# Substitutions in a minibinder against an AraC family regulator

The target is a bacterial transcriptional regulator of the AraC family.

Target sequence: MSENVLLVKNMVCRRCLLAVENVLANASISYQQVIVGEIHLVQPLSAEQYVSVSSCLAAIGLELIDNRTSGLIEKIKQLVIKKVRKEVDDKEHKMNLSAYLSQNLYHEYTYLSSLFSSVEGRTIENYFIQQRIEKVKELLVYNEMTLSAIAFEMDYSSVAHLSNQFKQITGLTPSHFKKVGSAKRKLLDQL

Starting binder sequence: SQDDDYTRDFLQLLERKHDRAIREGDLGYARRVLRAMQTFRGHLRDIIQSGDGDGAERRFARFWHRQFSQAIRAARRALAAQ

Co-folded model of the target and the binder:
């Protein structure tokens, strides 16, 4: 976990980002950037700065997240990636996402879901879908698998299901994405 | 979108490679980078001209075709100045 990153609960909109930047500027705190759920600092806050920033953020409805909670967010992401990539045992492979996370992290899924959404600005389910599509992109460009084989490997109900979700997320059909991605890879290899 | 970011990074990488090649006087490599830009733009043109794509795909391809065309013109000018 980066020492210079503060996680902020409920910081999920543009007005929140601007408000946080204003808090930091008024406290004369140097920062690299403020993005959804995260403050990237030039250097760690002093204890006095932390109390001041925490108090100011609380006044506008935002809460700094402690290291245990930030570690939990990171574990959620790691577990989702493992499940997507099938780096889990047969029992865990067959579990639905909510049961898998609940069992591995020892928290009710509703708590995990709420926490993740408040920090990441997206649901765990959407994060899972995005990670699965990233793996599909990888298989399309760097593997010789057919689209049918990819749909099967990635647990899509059909090629149509994969194609629709892929296009919804990326804006391209898998065929056009493969062409563009393969061209990029080939051109970079030749340079 | 994620594909826009992916394509933006690729174009920026090609631009940096070309700029470096010009600064270092490696005109052969600079021409290879220019050809890569042209080849990729050709794939975007194929998507634009394809009967298979919908409006979002054509808008993506048209936008990036314009961006690569601008970069190609700049790369040609830099080579011509050598």

Every structure and outcome here is a computed prediction, and none comes from measurement.

## 1. D3N

In the starting design, our first reference for comparison, Asp3 in helix 1 forms a salt bridge with target Lys137 and rests against Phe177. Is the D3N variant predicted to outperform the reference at binding?

No, they perform alike, so Asp3 stays. Asn3 hydrogen-bonds to the backbone of target Thr170 and lies against Thr170 and Leu172. These contacts may offset the lost salt bridge.

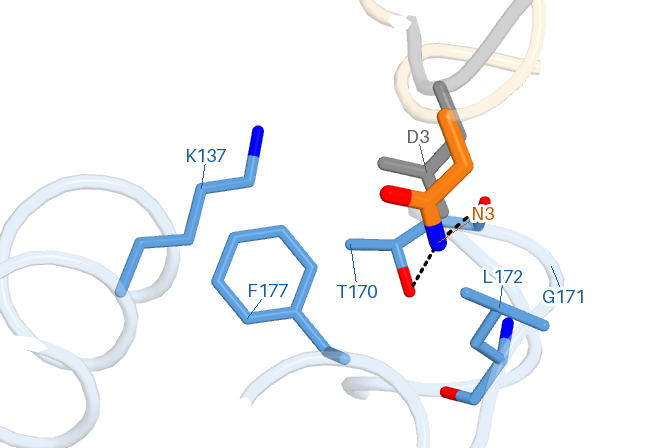
D3N beside target Lys137, Thr170, Gly171, Leu172 and Phe177, with the old side chain gray, the new one orange and target residues blue. Each close-up shows one of several predicted models, with close polar atoms joined by dashes; the discussion ignores those that don't recur across predictions.

## 2. T39S

Binder Thr39, in helix 2, leans on target Leu187. Would T39S make predicted binding worse or better?

Worse. The variant cannot be placed on the target with confidence, so its contacts are unknown. Serine lacks threonine's methyl group, which probably helps cover the nonpolar leucine.

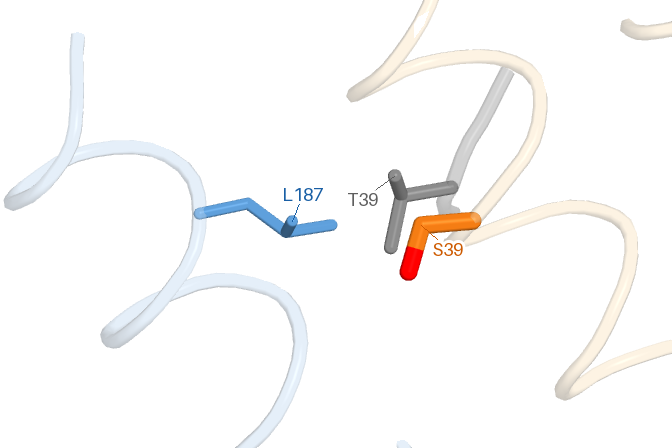
T39S beside target Leu187.

## 3. F10V

Phe10, in binder helix 1, nestles against target Lys184, Leu187 and Leu188. Is F10V a predicted upgrade over the reference for binding?

No, it's a downgrade, and no reliable bound arrangement emerges. Valine is hydrophobic too, but is probably too short to span the surface that the ring covers.

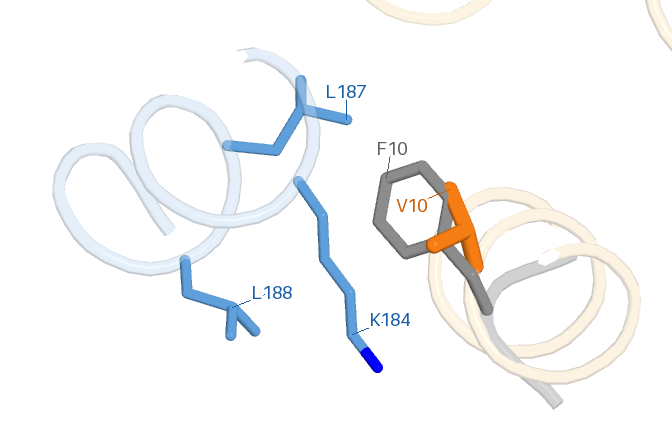
F10V beside target Lys184, Leu187 and Leu188.

## 4. Y29V

Binder Tyr29, in helix 2, lies against Leu191 at the end of the target chain. True or false: Y29V is expected to cost the binder some of its binding.

True, binding is lost in the prediction, and the binder's placement becomes uncertain. Valine may not reach the leucine, and its branched shape is also less suited to a helix.

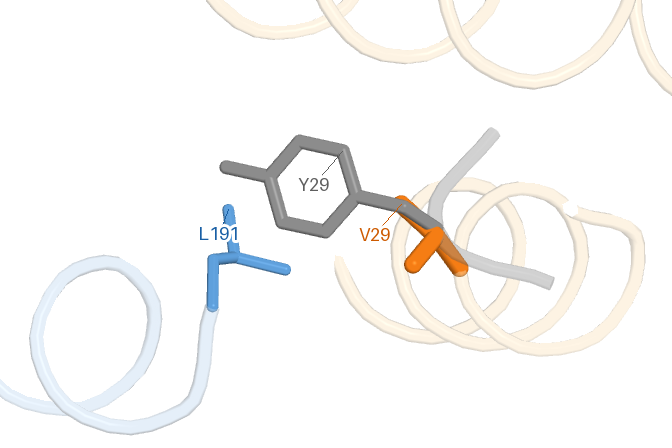
Y29V beside target Leu191.

## 5. F10R

Binder Phe10 presents its ring to target Lys184, Leu187 and Leu188. Does the F10R variant outperform the reference in modelled binding?

No, it underperforms, and yields no trustworthy complex. Arginine has length, but its positive charge is likely a poor match for leucines and a lysine. Taken with F10V, this suggests a need for both bulk and nonpolar character.

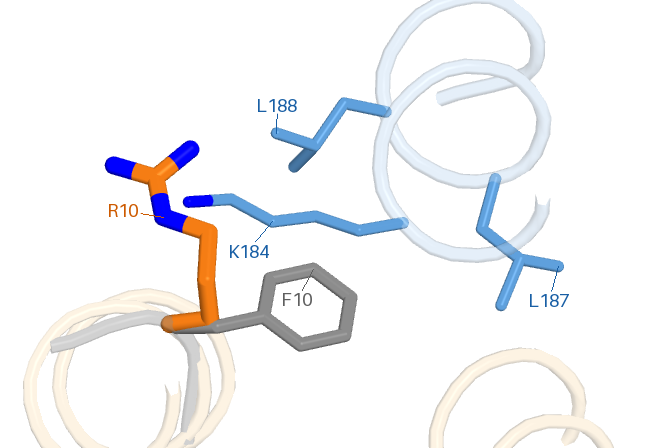
F10R laid onto the reference's pose, with target Lys184, Leu187 and Leu188.

## 6. F40N

Phe40, in binder helix 2, covers target Val180, Ala183 and Leu187. Hypothetically, would F40N make this binder worse at binding or better?

Worse, by prediction, with no dependable picture of the interface. A small polar amide presumably cannot replace a broad ring on this hydrophobic face of the target helix.

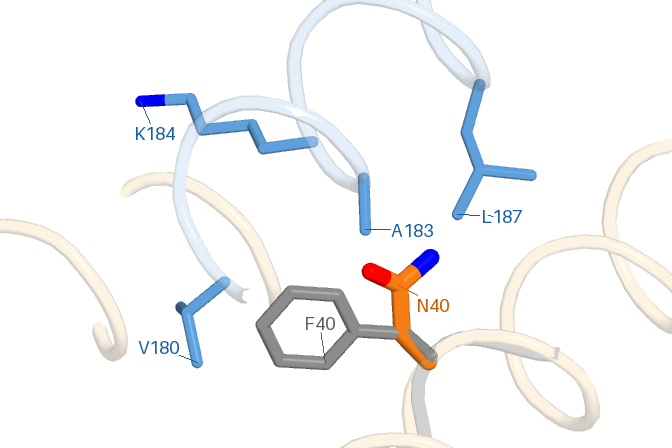
F40N laid onto the reference's pose, with target Val180, Ala183, Lys184 and Leu187.

## 7. L14F

Binder Leu14, in helix 1, only grazes target Leu191. Is L14F an upgrade for computed binding?

No, it's a downgrade. How this variant sits on the target is unclear. The larger, stiffer ring might crowd the interface or the binder's own helices, but there are no contacts to confirm this.

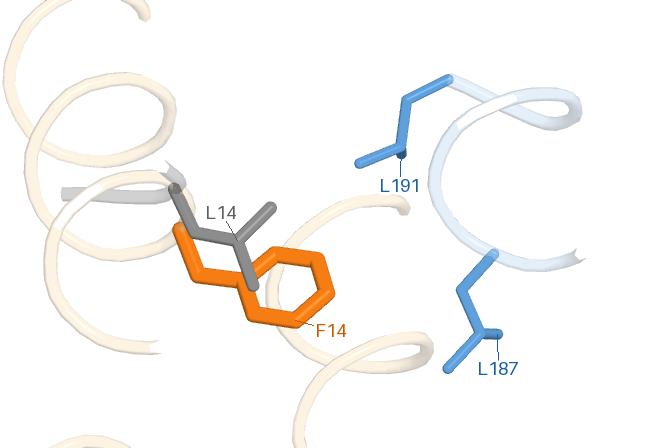
L14F beside target Leu187 and Leu191.

## 8. G53A

Gly53, in the binder loop between helices 2 and 3, makes glancing contact with target His176. True or false: G53A would cost some predicted binding.

False; it is predicted to gain binding, and this variant becomes the reference. Ala53 still only brushes His176, but binder Asp52 now hydrogen-bonds to that histidine and binder Glu57 settles against target Thr173. Binder Leu13 loses its packing with target Leu188. Alanine restricts the backbone more than glycine does, so it may steady the loop and position its neighbors.

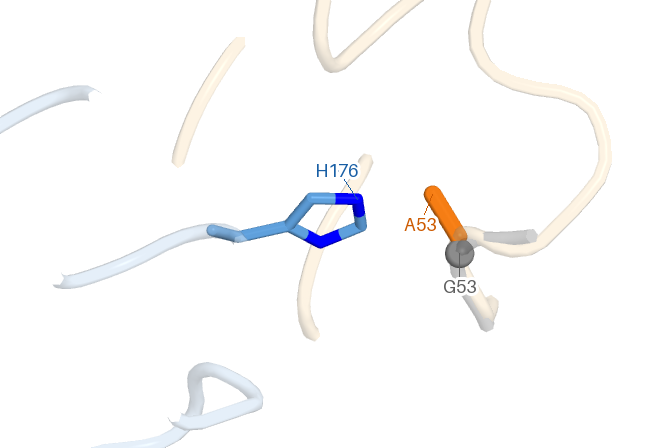
G53A beside target His176.

## 9. R32F

In the new reference, Arg32 of helix 2 skims target Gln190 and Leu191. Is the R32F variant expected to outperform the reference at binding?

No, it underperforms. Phe32 does press against both residues, and binder Leu14 and Lys17 also close in on Leu191. However, binder Tyr29 loses its hold on that leucine, and binder Glu57 loses its salt bridge to target Lys167. The ring may force a less favorable arrangement, though the contacts alone do not settle the cause.

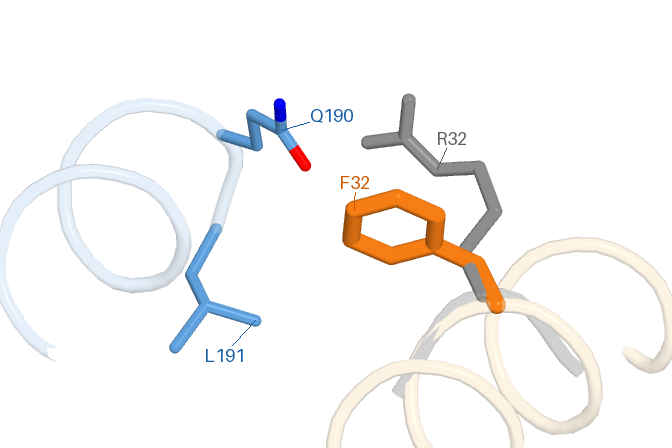
R32F beside target Gln190 and Leu191.

## 10. A56K

Binder Ala56, in helix 3, just reaches target Gly171. Would A56K make modelled binding worse or better?

Neither better nor worse, so Ala56 stays. Lys56 lies more fully against Gly171, while the salt bridge from binder Glu57 to target Lys167 disappears. The changes may cancel, or both may matter little.

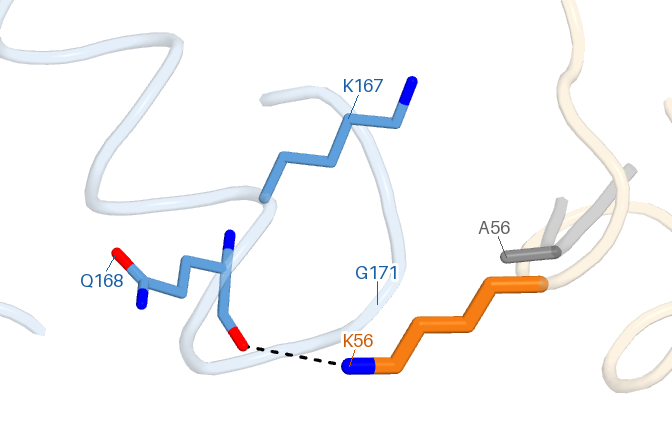
A56K beside target Lys167, Gln168 and Gly171.

## 11. Y29R

The ring of binder Tyr29 still rests on target Leu191. Is Y29R a predicted upgrade for binding?

No, it's a downgrade. Arg29 finds no lasting contact with the target. A flexible, charged side chain seems a poor substitute for a flat aromatic surface next to leucine.

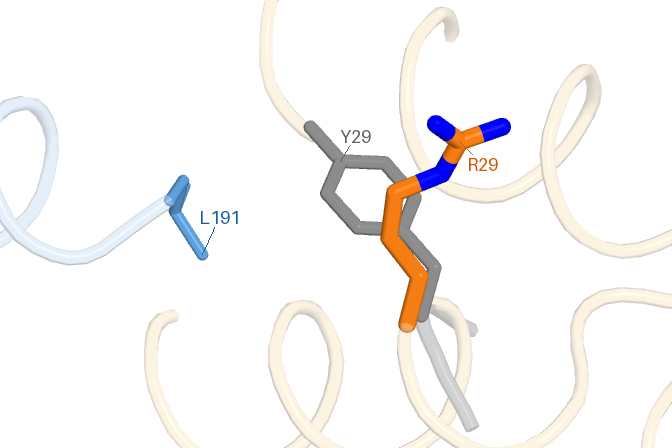
Y29R beside target Leu191.

## 12. H43V

His43, in binder helix 2, sits against target Ala183. True or false: H43V is expected to weaken binding.

False; predicted binding improves, and H43V joins G53A in the reference. Val43 only lightly touches target Lys179 and Ala183, and binder Glu57 loses its salt bridge to target Lys167, so the contacts do not explain the gain. A smaller nonpolar residue may simply fit more easily against the target helix.

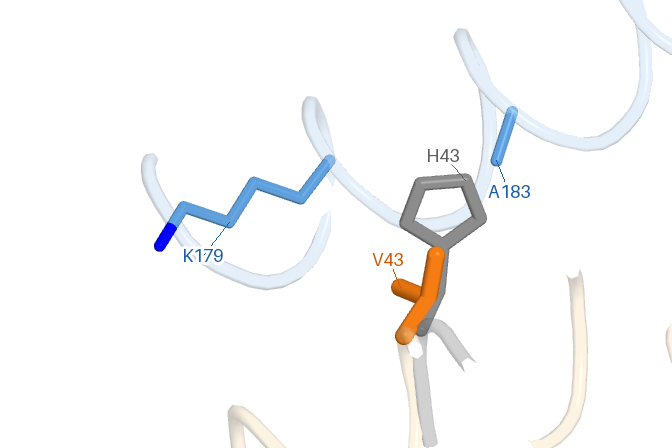
H43V beside target Lys179 and Ala183.

## 13. I47Q

Binder Ile47, in helix 2, packs against target His176. Does the I47Q variant outperform the reference in computed binding?

No, it underperforms by a wide margin. Gln47 keeps the contact and adds a hydrogen bond to His176, and binder Val43 meets target Ala183 more fully. But binder Asp52 and Glu57 both lose their hydrogen bonds to His176, and Glu57 no longer rests on target Lys167. The amide probably competes for the histidine, disrupting a network that nonpolar isoleucine leaves intact.

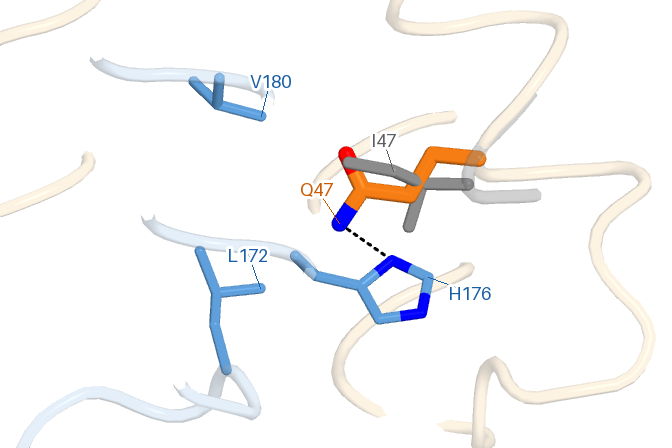
I47Q beside target Leu172, His176 and Val180.

## 14. K17V

Binder Lys17, in helix 1, has only marginal contact with target Leu191. Hypothetically, would K17V make binding worse or better?

Neither, in the prediction, and Lys17 stays. Val17 makes no consistent target contact, which suggests a peripheral position. Binder Tyr29 also slips off Leu191 without evident cost, so that contact may not be the whole reason its ring matters.

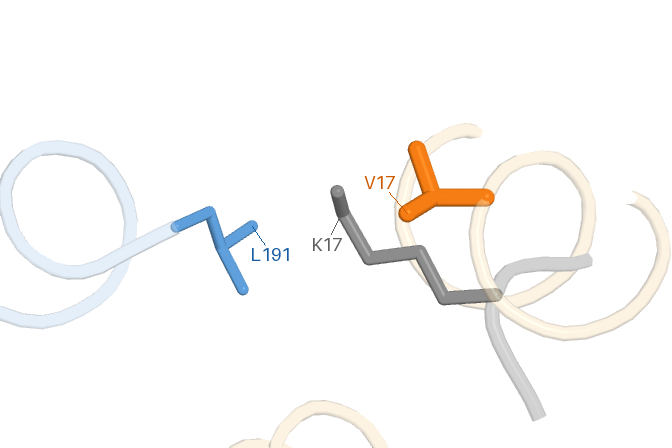
K17V beside target Leu191.

## 15. Y29F

Y29F removes the hydroxyl from binder Tyr29, which lies on target Leu191. Is it an upgrade for predicted binding?

No, it's a sideways move, and the reference keeps tyrosine. Phe29 contacts the same leucine. Since valine and arginine both fare worse here, the ring appears to be the useful part and the hydroxyl dispensable.

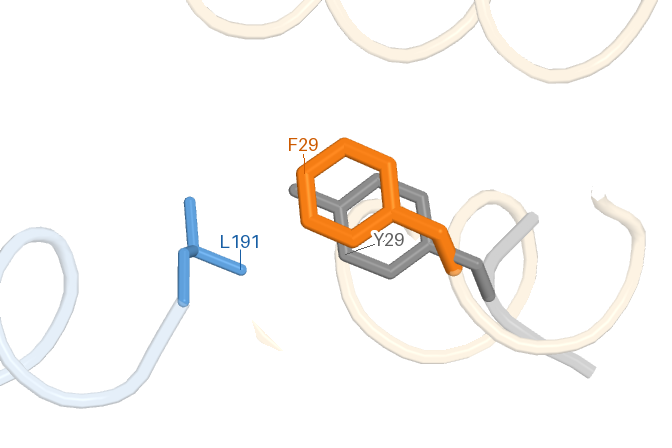
Y29F beside target Leu191.

## 16. R32M

Binder Arg32 remains at the fringe of target Gln190 and Leu191. True or false: R32M would cost some modelled binding.

False; predicted binding is retained, though with no gain the substitution is not carried forward. Met32 rests on Leu191, and binder Tyr29 gains a hydrogen bond to that residue's backbone. The charge seems unnecessary, and flexible methionine may fit where rigid phenylalanine disturbs its neighbors.

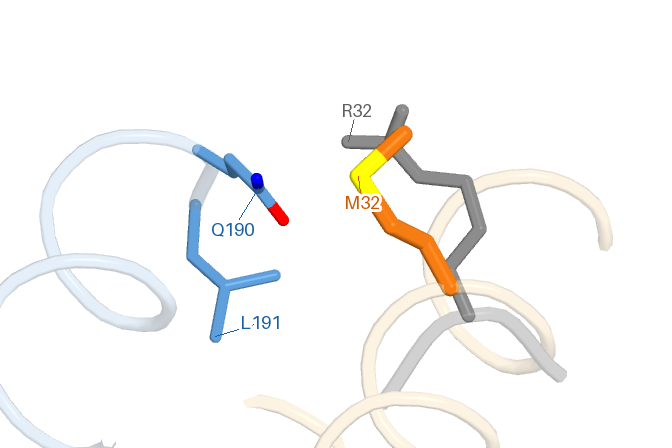
R32M beside target Gln190 and Leu191.

## 17. D3A

Binder Asp3 pairs its charge with target Lys137 and contacts Phe177. Is the D3A variant predicted to outperform the reference at binding?

Yes, it outperforms by a wide margin and becomes the reference. Ala3 forms a backbone-to-backbone hydrogen bond with target Thr170 and tucks against Leu172. Binder Gln2 gains packing with target Ile169 and Thr170, as does binder Tyr6 with target Phe177.

A small nonpolar side chain probably lets the start of helix 1 seat more snugly. Asparagine also removes the charge and reaches Thr170 and Leu172, yet brings no gain in the starting design, so small size may be the key.

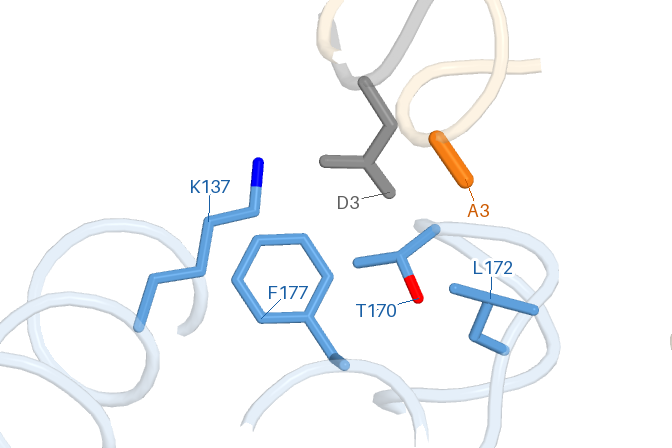
D3A beside target Lys137, Thr170, Leu172 and Phe177.

## 18. Y6T

Tyr6, in binder helix 1, now spreads across target Phe177, Val180, Gly181 and Lys184. Would Y6T make predicted binding worse or better?

Worse. Binder Thr6 and Thr7 both hydrogen-bond to Lys184, and binder Phe40 gains contact with it too. These additions apparently cannot replace the ring's broad coverage of the target helix.

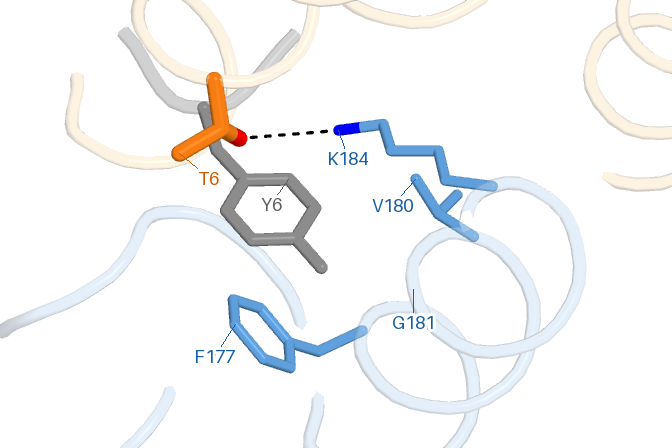
Y6T beside target Phe177, Val180, Gly181 and Lys184.

## The resulting design

The best design carries D3A, H43V and G53A. It is predicted to bind far better than the starting design, and its interface is modelled with confidence.

Final binder sequence: SQADDYTRDFLQLLERKHDRAIREGDLGYARRVLRAMQTFRGVLRDIIQSGDADGAERRFARFWHRQFSQAIRAARRALAAQ

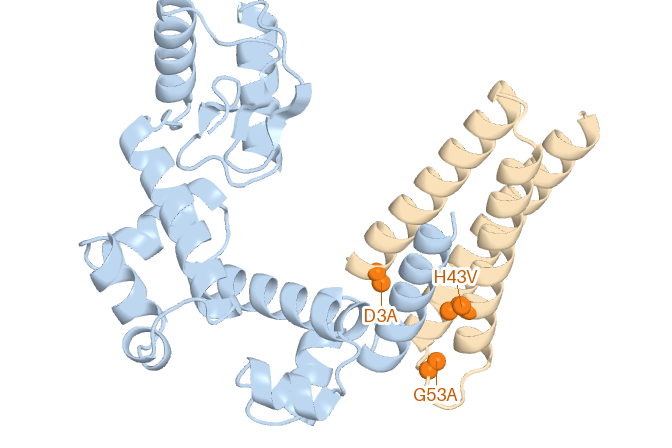
The whole final complex, with the target pale blue, the binder pale orange and the side chains changed by D3A, H43V and G53A as orange spheres.

## What this target wants from a binder

The predictions favor broad nonpolar coverage of the target from Phe177 to Leu191. Aromatic rings at binder positions 6, 10 and 40 supply much of it, helped by Thr39 against target Leu187. Binder position 29 accepts either tyrosine or phenylalanine. Smaller or charged replacements for these rings fare worse wherever they are tried.

Around target His176, the predictions favor nonpolar Ile47 on the binder, with the hydrogen bonding left to binder Asp52 and Glu57. They also favor compact residues at certain binder sites: alanine at 3 beside target Thr170 and Leu172, valine at 43, and alanine over glycine at 53. Binder positions 17 and 56 tolerate the substitutions tried, and position 32 accepts flexible arginine or methionine.

The predictions argue against phenylalanine at binder positions 14 and 32, a competing amide at 47, and trading the ring at 6 for hydrogen bonds. On this surface, an added polar contact appears to be worth little if it displaces good packing or an existing network.